User: The target is a Roadblock/LAMTOR2 domain-containing protein from Acidobacteriota, and the binder is a 68-residue minibinder.
Target sequence: MSFAEVLTEVRECAGVSVTAISDRDGIPVECWGGEGGESEELLAEYSTFLREVTTANRELQLGELEQIVVAAERKIVLITNITGTYFLMTVVGRDGNPGKARFASRVAASRLRQDFV
Starting binder: SEEESKDEALKRLIAIFKFLLLLQAKRGGGKAEDISKIEVIIYNGNGSEEAEEKISKAVREAEEEISS

A model of the two together, with the target as the first chain:
């Protein structure tokens, strides 16, 4: 299954407005959605956050980071680990189906991991 | 020592949560009171309840430091 097909399944979840595959420096491999540079800003900010949380998890021996969920009043940002180098970002509105989007993101990240090995 | 290193890692995690919470509040309206409307959950592959509790505590401490 191609990157585009994998991301399409996530995009089709109700309320999803952004999906992106990025490296840990916030450089996108694939990106869909967002306006006015929103996805670039989010990727830069969350890549830094992801890197710092990953380091702290390792130092605290809390296990391998799998997913971060940042739920605000109207939107939820899902940061899903693919590999040590890449992550999947999904932005979904609370008026859609965030639970389905979270599950789809985990499935997508798992399938994508096979392509980066 | 390992205990000192782990204490520093926890303080670093709290600081990271403060940064994220403030950044997302700014996007939502730029007010500190909007922090209480943001929830951060971190899932680790090992599924340890101890790990999730430590992370939840760090988020709460970050929220308290911002709100004080």
């Amino acid at each position: 299954m191609s990157f585009a097909e994998v991301l399409t399944e996530v995009r089709e979840c109700a309320g999803v407005s952004v999906t992106a595959i990025s490296d840990r420096d916030g450089i996108p491999v694939e990106c869909w959605g967002g306006e006015g540079g929103e996805s670039e800003e989010l990727l830069a900010e969350y890549s830094t956050f992801l890197r710092e949380v990953t380091t702290a998890n390792r130092e605290l021996q809390l296990g391998e980071l799998e997913q971060i969920v940042v739920a605000a009043e109207r939107k939820i940002v899902l940061i899903t680990n693919i590999t040590g180098t890449y992550f999947l970002m999904t932005v979904v509105g609370r008026d859609g189906n965030p639970g389905k989007a979270r599950f789809a993101s985990r499935v997508a990240a798992s399938r994508l991991r096979q392509d980066f090995v | 020592s390992e205990e000192e290193s782990k204490d520093e890692a926890l303080k670093r995690l709290i600081a990271i949560f403060k940064f994220l919470l403030l950044l997302q509040a700014k996007r939502g309206g730029g007010k500190a009171e909007d922090i209480s409307k943001i929830e951060v959950i971190i899932y680790n592959g090992n599924g340890s309840e101890e790990a999730e509790e430590k992370i939840s505590k760090a988020v709460r401490e970050a929220e308290e430091e911002i709100s004080s």
Structures and outcomes alike are computed here: a prediction model's view of the interface, not a lab measurement, stands behind every label. First variant: A9V. A9 is on the binder's first helix, touching the target's E59 and L60. Would A9V be a gain or a loss for binding to the target?

Advisor: A loss, by prediction, so the starting design remains the best design so far. The model can't place V9 reliably against the target. Valine is bulkier than alanine, and there may be little room for it beside E59 and L60.

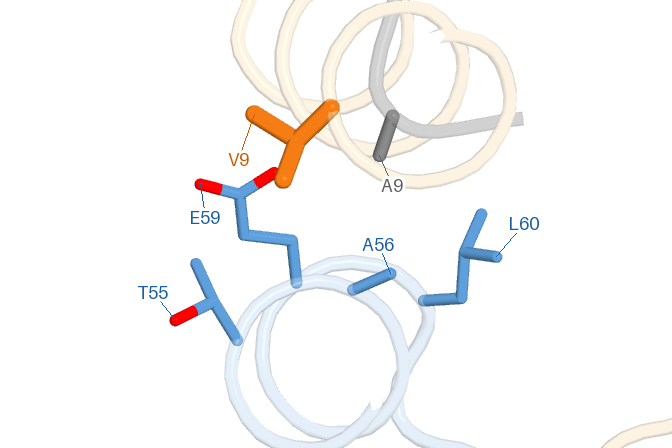
A9V, with the old side chain in gray, the new one in orange and the target's T55, A56, E59 and L60 in blue, the variant laid onto the earlier design's pose. The close-ups each come from a single predicted structure, whose polar contacts are dashed; the text follows the consensus of the predictions, so the two can differ.

User: Next, G47M on the same design. G47 is in a loop and has no steady contact with the target. Sort G47M into one of three bins: stronger binder, weaker binder, or no change.

Advisor: Weaker binder, the model expects, and the change is dropped. M47 gets no dependable position at the interface either. Since G47 wasn't touching the target, the contacts don't explain the drop.

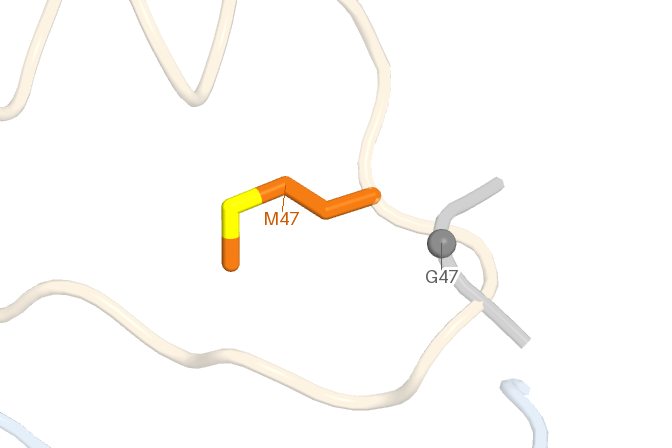
G47M, with no target residue close enough to be drawn.

User: Now three changes at once, E39N/Y43R/A51K. E39 and Y43 are on the first strand: E39 pairs backbone to backbone with the target's A71, while Y43 pairs with E66 and Q67 and lays its ring near Q67, V69 and R102. A51, on the second helix, touches L62. Up, down, or flat: binding after E39N/Y43R/A51K?

Advisor: Down, in the prediction, so none of the three is kept. The model is unsure where N39, R43 and K51 sit against the target. One plausible problem is charge: R43 would be near the target's R102, and K51 near the greasy L62. The changes came together, so the blame can't be divided.

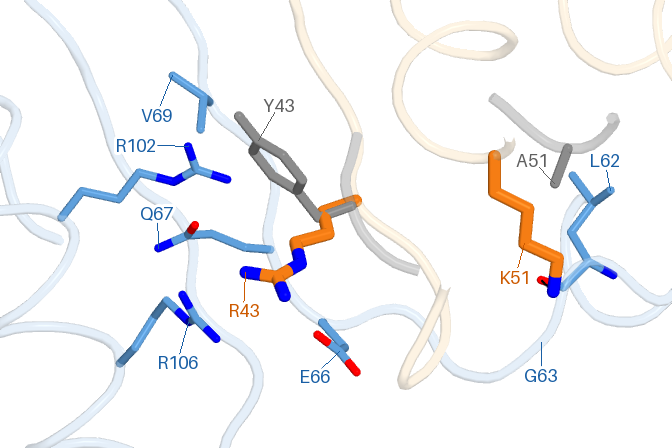
Y43R and A51K, with the target's L62, G63, E66, Q67, V69, R102 and R106.

User: R12Y, then. R12 is on the first helix and forms a salt bridge with the target's E59. Tell me plainly whether R12Y helps or harms the binder's binding.

Advisor: It harms it, according to the model, and R12 stays. Y12 has no trustworthy placement. Tyrosine carries no positive charge to answer E59, which probably accounts for at least part of the loss.

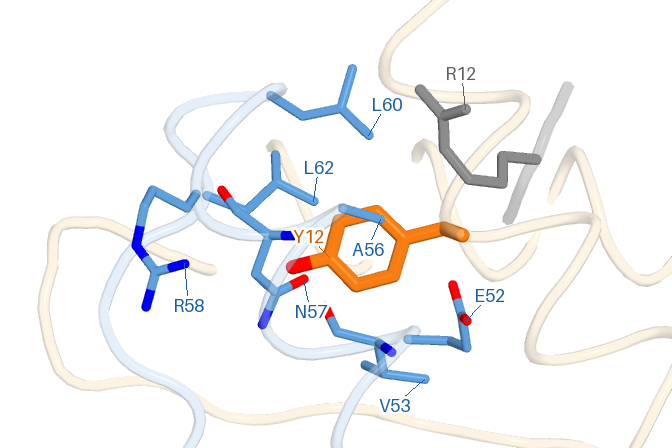
R12Y beside the target's E52, V53, A56, N57, R58, L60 and L62, the variant laid onto the earlier design's pose.

User: Another triple: I16A/L20I/D34N. On the first helix, I16 touches the target's F49 and E52, and L20 touches Y46, F49 and V70. D34 is in a loop, with no steady target contact. Would this set be a gain or a loss for binding?

Advisor: A gain, and a large one in the prediction. All three changes are carried forward in a new best design so far. A16 still meets F49, I20 keeps Y46 and F49, and N34 remains clear of the target. Nearby, the binder's F19 now reaches T48. The side chains on this helix face may simply fit better, but the set alone can't show which change matters.

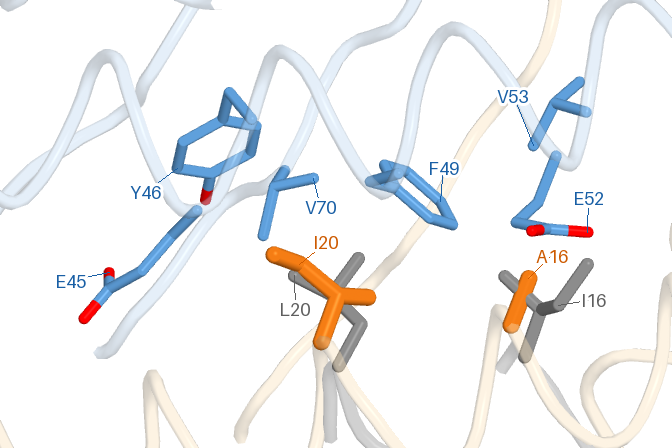
L20I and I16A, with the target's E45, Y46, F49, E52, V53 and V70.

User: On that new design, F17K. F17 is on the first helix, against the target's F49. Stronger binder, weaker binder, or no change?

Advisor: Weaker binder, by a wide predicted margin, so F17 is kept. K17 has no reliable position at the interface. Lysine swaps an aromatic ring for a charged chain, a poor exchange opposite the target's phenylalanine.

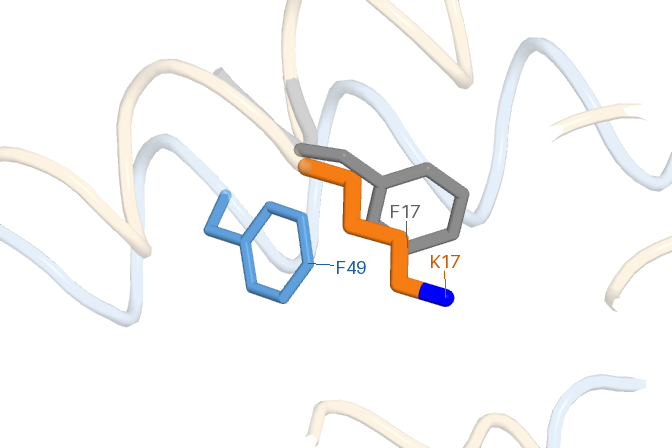
F17K, with the target's F49.

User: What about A16F? A16 came in with the triple and touches F49. Up, down, or flat: binding after A16F?

Advisor: Down, and far down, the model predicts. A16 stays. F49 is aromatic, so another ring might look attractive, yet the model can't settle F16 there. The likely reason is size: this spot seems too tight for phenylalanine.

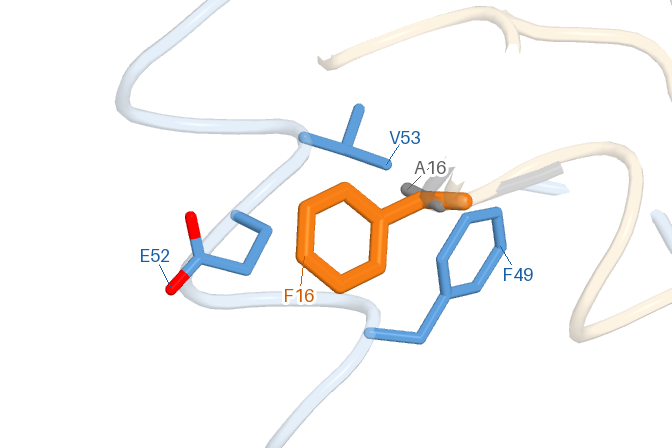
A16F, with the target's F49, E52 and V53.

User: Back to the first strand with E39F. E39 pairs backbone to backbone with the target's A71. Does E39F help or harm the binder's binding?

Advisor: It harms it, on the model's reckoning, and E39 is retained. F39 makes only slight contact with V69 and V70, and the pairing with A71 is no longer seen. Losing that pairing may outweigh what the ring adds.

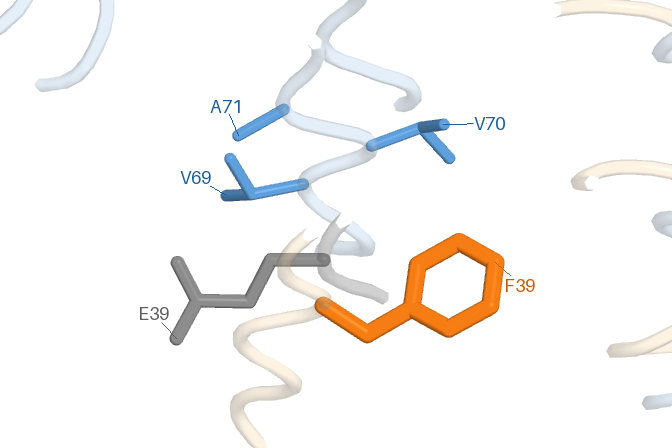
E39F, with the target's V69, V70 and A71.

User: G45S is next. G45, on the first strand, pairs backbone to backbone with the target's E64. Would G45S be a gain or a loss?

Advisor: A gain, again a large one by prediction, and S45 joins the best design so far. The pairing with E64 survives. The serine side chain also hydrogen-bonds to E64's backbone and rests against E66. Glycine has no side chain to offer, so the added contact is a reasonable explanation.

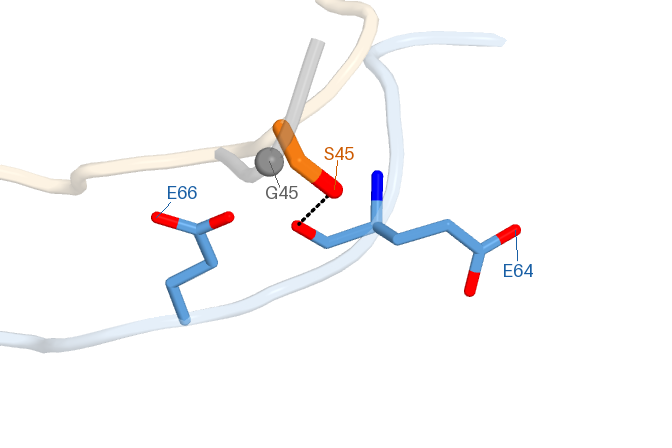
G45S, with the target's E64 and E66.

User: Still on that strand, I41L. I41 pairs backbone to backbone with the target's V69. Stronger binder, weaker binder, or no change?

Advisor: No change to speak of, in the model's view, so the design keeps I41. L41 holds the same pairing with V69. Since that contact runs through the backbone, the side chain probably matters little here.

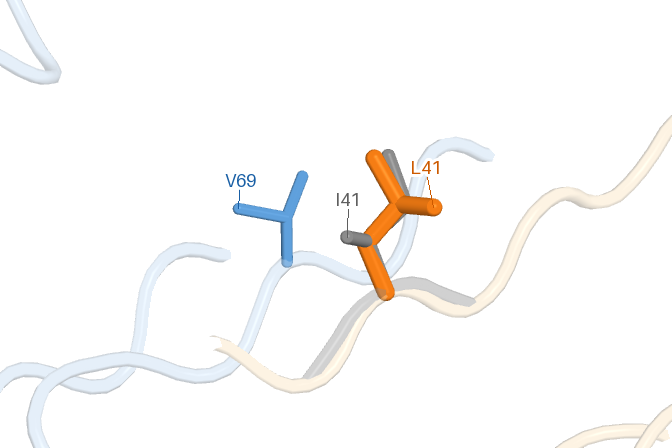
I41L, with the target's V69.

User: Now I20A, testing one of the positions from the winning triple. I20 touches the target's Y46 and F49. Up, down, or flat?

Advisor: Down, and steeply, according to the prediction. I20 stays. A20 still meets F49 but no longer Y46, and F19 loses T48. Alanine is probably too small to fill the space isoleucine occupies.

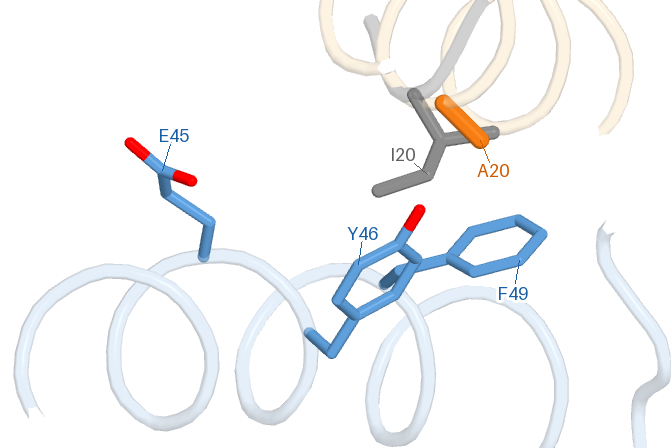
I20A, with the target's E45, Y46 and F49.

User: Three together once more, R27F/Y43F/A51M. R27, on the first helix, has salt bridges with the target's E41 and E45 and touches L42. Y43 has the strand pairing and ring contacts described earlier, and A51 touches L62. Does this set help or harm binding?

Advisor: It harms binding badly, the model says, so all three are left out. F27 still touches E41 and L42, but its salt bridges are gone. F43 keeps every listed contact of Y43, and M51 still meets L62. The lost charge at 27 is the clearest suspect, though the set can't prove it.

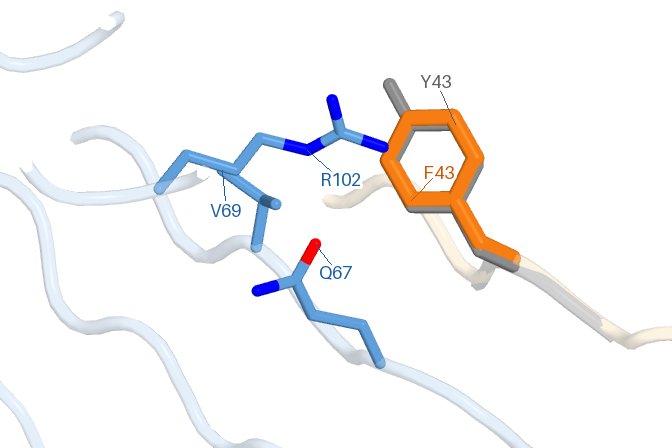
Y43F, with the target's Q67, V69 and R102.

User: Let me return to position 20 with I20L, which restores the starting residue there. I20 touches Y46 and F49. A gain or a loss?

Advisor: A loss, and a large one by prediction, so isoleucine stays. L20 touches the same two residues, but around it R12 loses its salt bridge with E52 and F19 loses E45. Leucine and isoleucine are equally greasy, so shape is the likelier difference. It also suggests that L20I contributed to the earlier triple's gain.

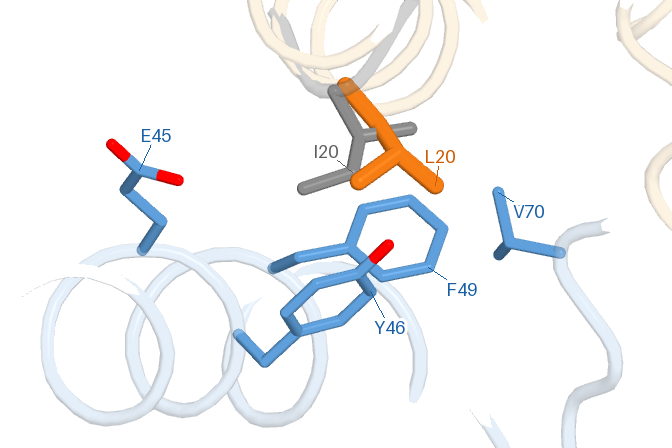
I20L, with the target's E45, Y46, F49 and V70.

User: S45A next. S45 pairs with E64's backbone, adds a side-chain hydrogen bond there, and touches E66. Stronger binder, weaker binder, or no change?

Advisor: No change, or close to it, in the prediction, and S45 remains. A45 keeps the backbone pairing and the contact with E66, losing only the side-chain hydrogen bond. That bond therefore seems dispensable. A small side chain in place of glycine may be what counts.

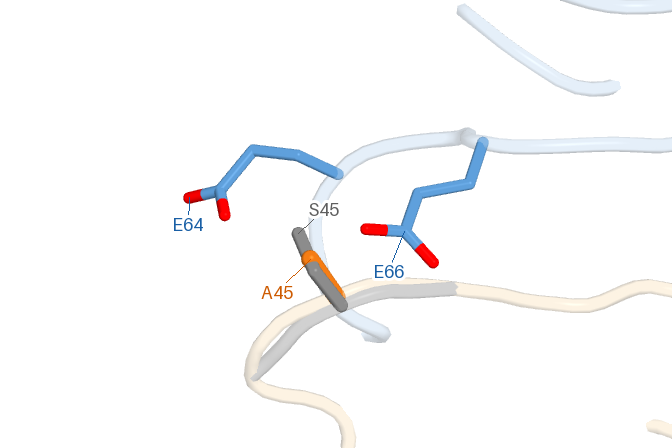
S45A, with the target's E64 and E66.

User: Another set, K6R/F17Q/I38V. K6 and F17, on the first helix, touch the target's L60 and F49. I38, in a loop, touches A72. Up, down, or flat?

Advisor: Down, by a lot, the model expects, and none is adopted. R6 and V38 keep their predecessors' contacts, while Q17 only grazes F49. Replacing the aromatic ring with a polar chain is the probable weak point, in line with F17K, but the three weren't separated.

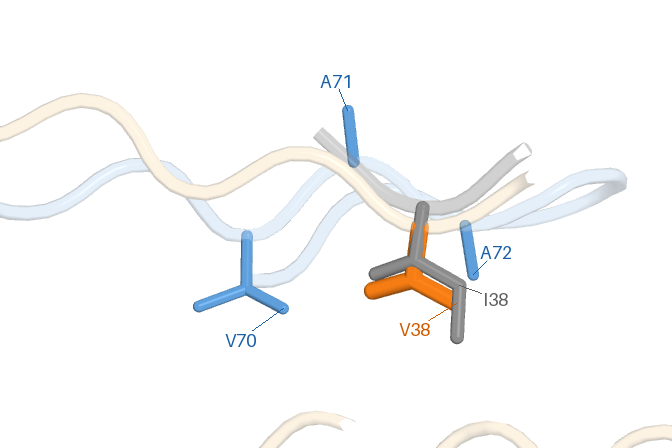
I38V, with the target's V70, A71 and A72.

User: G30V now. G30 is in the loop after the first helix and has no steady target contact. Does G30V help or harm?

Advisor: It helps, the model predicts, plainly though not dramatically, and V30 enters the best design so far. V30 has just a marginal contact with E73. That is thin support for the gain, so the contacts leave it largely unexplained.

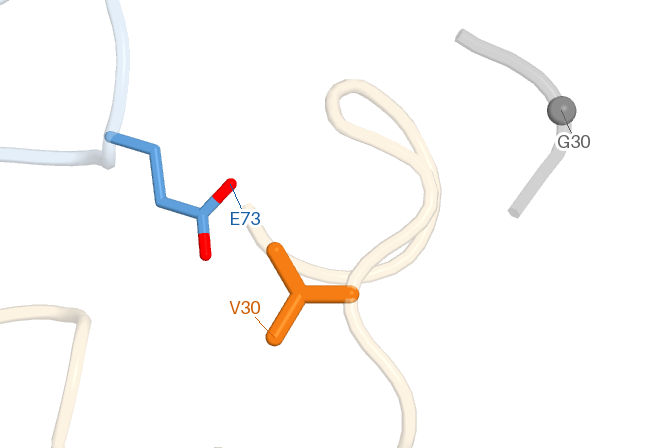
G30V, with the target's E73, the old binder laid onto the new pose.

User: Next door, G29W on the updated design. G29 has no steady target contact either. Would G29W be a gain or a loss?

Advisor: Neither one, by prediction, and G29 is kept. W29 reaches L42, K75, V77 and V91 and pairs through its backbone with E73 and R74. Meanwhile Q24 loses its contacts with E45 and Y46, and F19 loses E45. The new contacts may be offset by those losses.

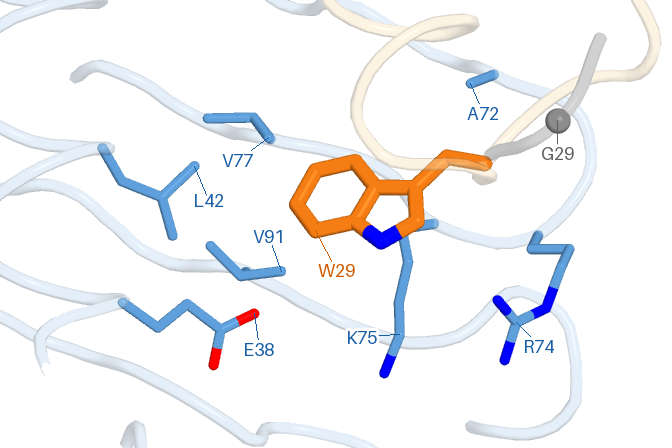
G29W, with the target's E38, L42, A72, R74, K75, V77 and V91, the old binder laid onto the new pose.

User: A further triple, L10N/E39L/N44G. L10, on the first helix, touches L60. E39 pairs with A71's backbone. N44, on the strand, hydrogen-bonds to N57 and to L62's backbone, and touches G63 and E64. Stronger binder, weaker binder, or no change?

Advisor: Weaker binder, far weaker in the model's estimate, so all three are rejected. None of the new residues is placed with confidence. N10 is polar where L10 met a leucine, and G44 has no side chain to replace N44's hydrogen bonds. Either could contribute, and their shares can't be told apart.

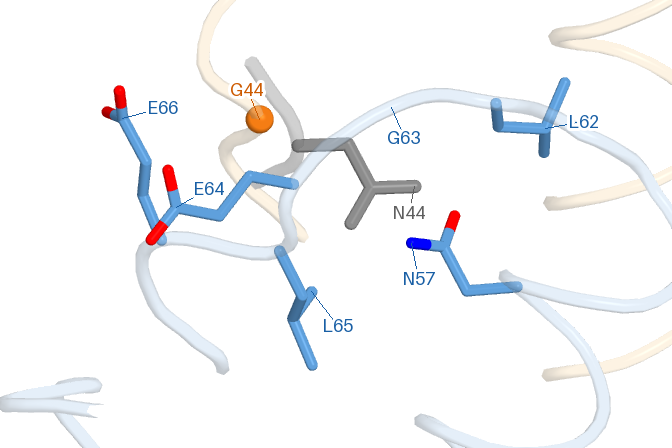
N44G, with the target's N57, L62, G63, E64, L65 and E66.

User: And I41T? I41 pairs backbone to backbone with V69. Up, down, or flat?

Advisor: Flat, as far as the model can tell, and I41 stays. T41 keeps the pairing with V69, just as L41 did. A polar side chain seems tolerated here too.

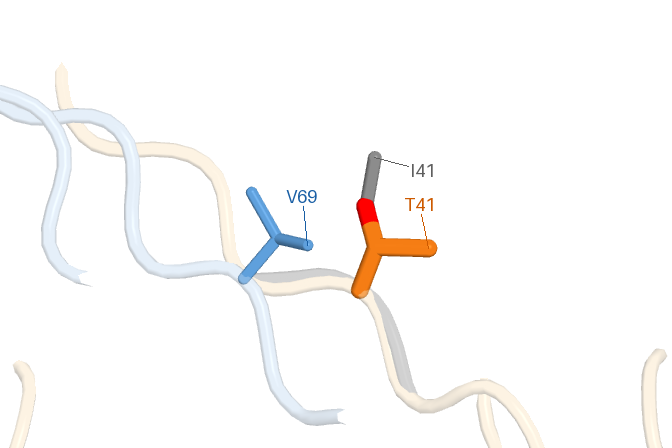
I41T, with the target's V69.

User: Which design ends up best, and what does this target want from a binder?

Advisor: The overall best is the starting design with I16A, L20I, D34N, G45S and G30V, predicted to be far better than the start.
Final binder: SEEESKDEALKRLIAAFKFILLLQAKRGGVKAENISKIEVIIYNSNGSEEAEEKISKAVREAEEEISS

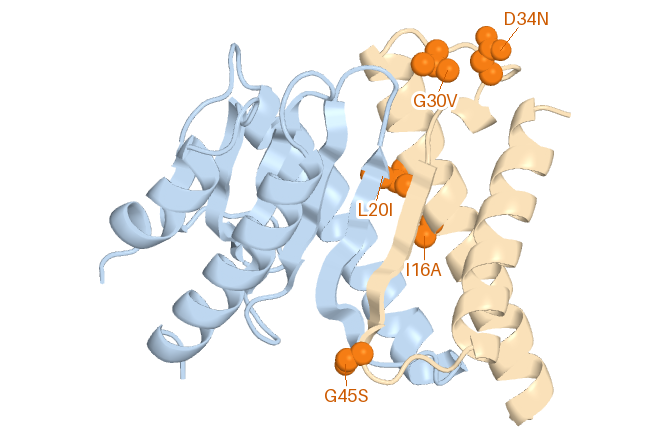
The whole final complex, target in pale blue and binder in pale orange, with the side chains that differ from the start as orange spheres.

The predictions favor a first helix whose greasy face fits the target closely. Position 17 wants an aromatic ring against F49, and position 20 wants isoleucine, not leucine or alanine. Positions 9 and 16 look best small: valine at 9 and phenylalanine at 16 both cost binding. Around that face, the target's glutamates favor positive charge. R12 is supported by a single change, R27 only by a set.

The first strand should keep its backbone pairing with the target's strand. Position 41 tolerates isoleucine, leucine or threonine, while E39 is best left alone. Position 45 favors a small side chain, serine or alanine, over glycine. N44's hydrogen bonds look worth keeping, though N44G was tried only alongside other changes.

Avoid bulk in tight spots and polar or charged side chains opposite F49. Don't count contacts alone, either: tryptophan at 29 gained many and was predicted to gain nothing, while valine at 30 gained almost none and was predicted to help.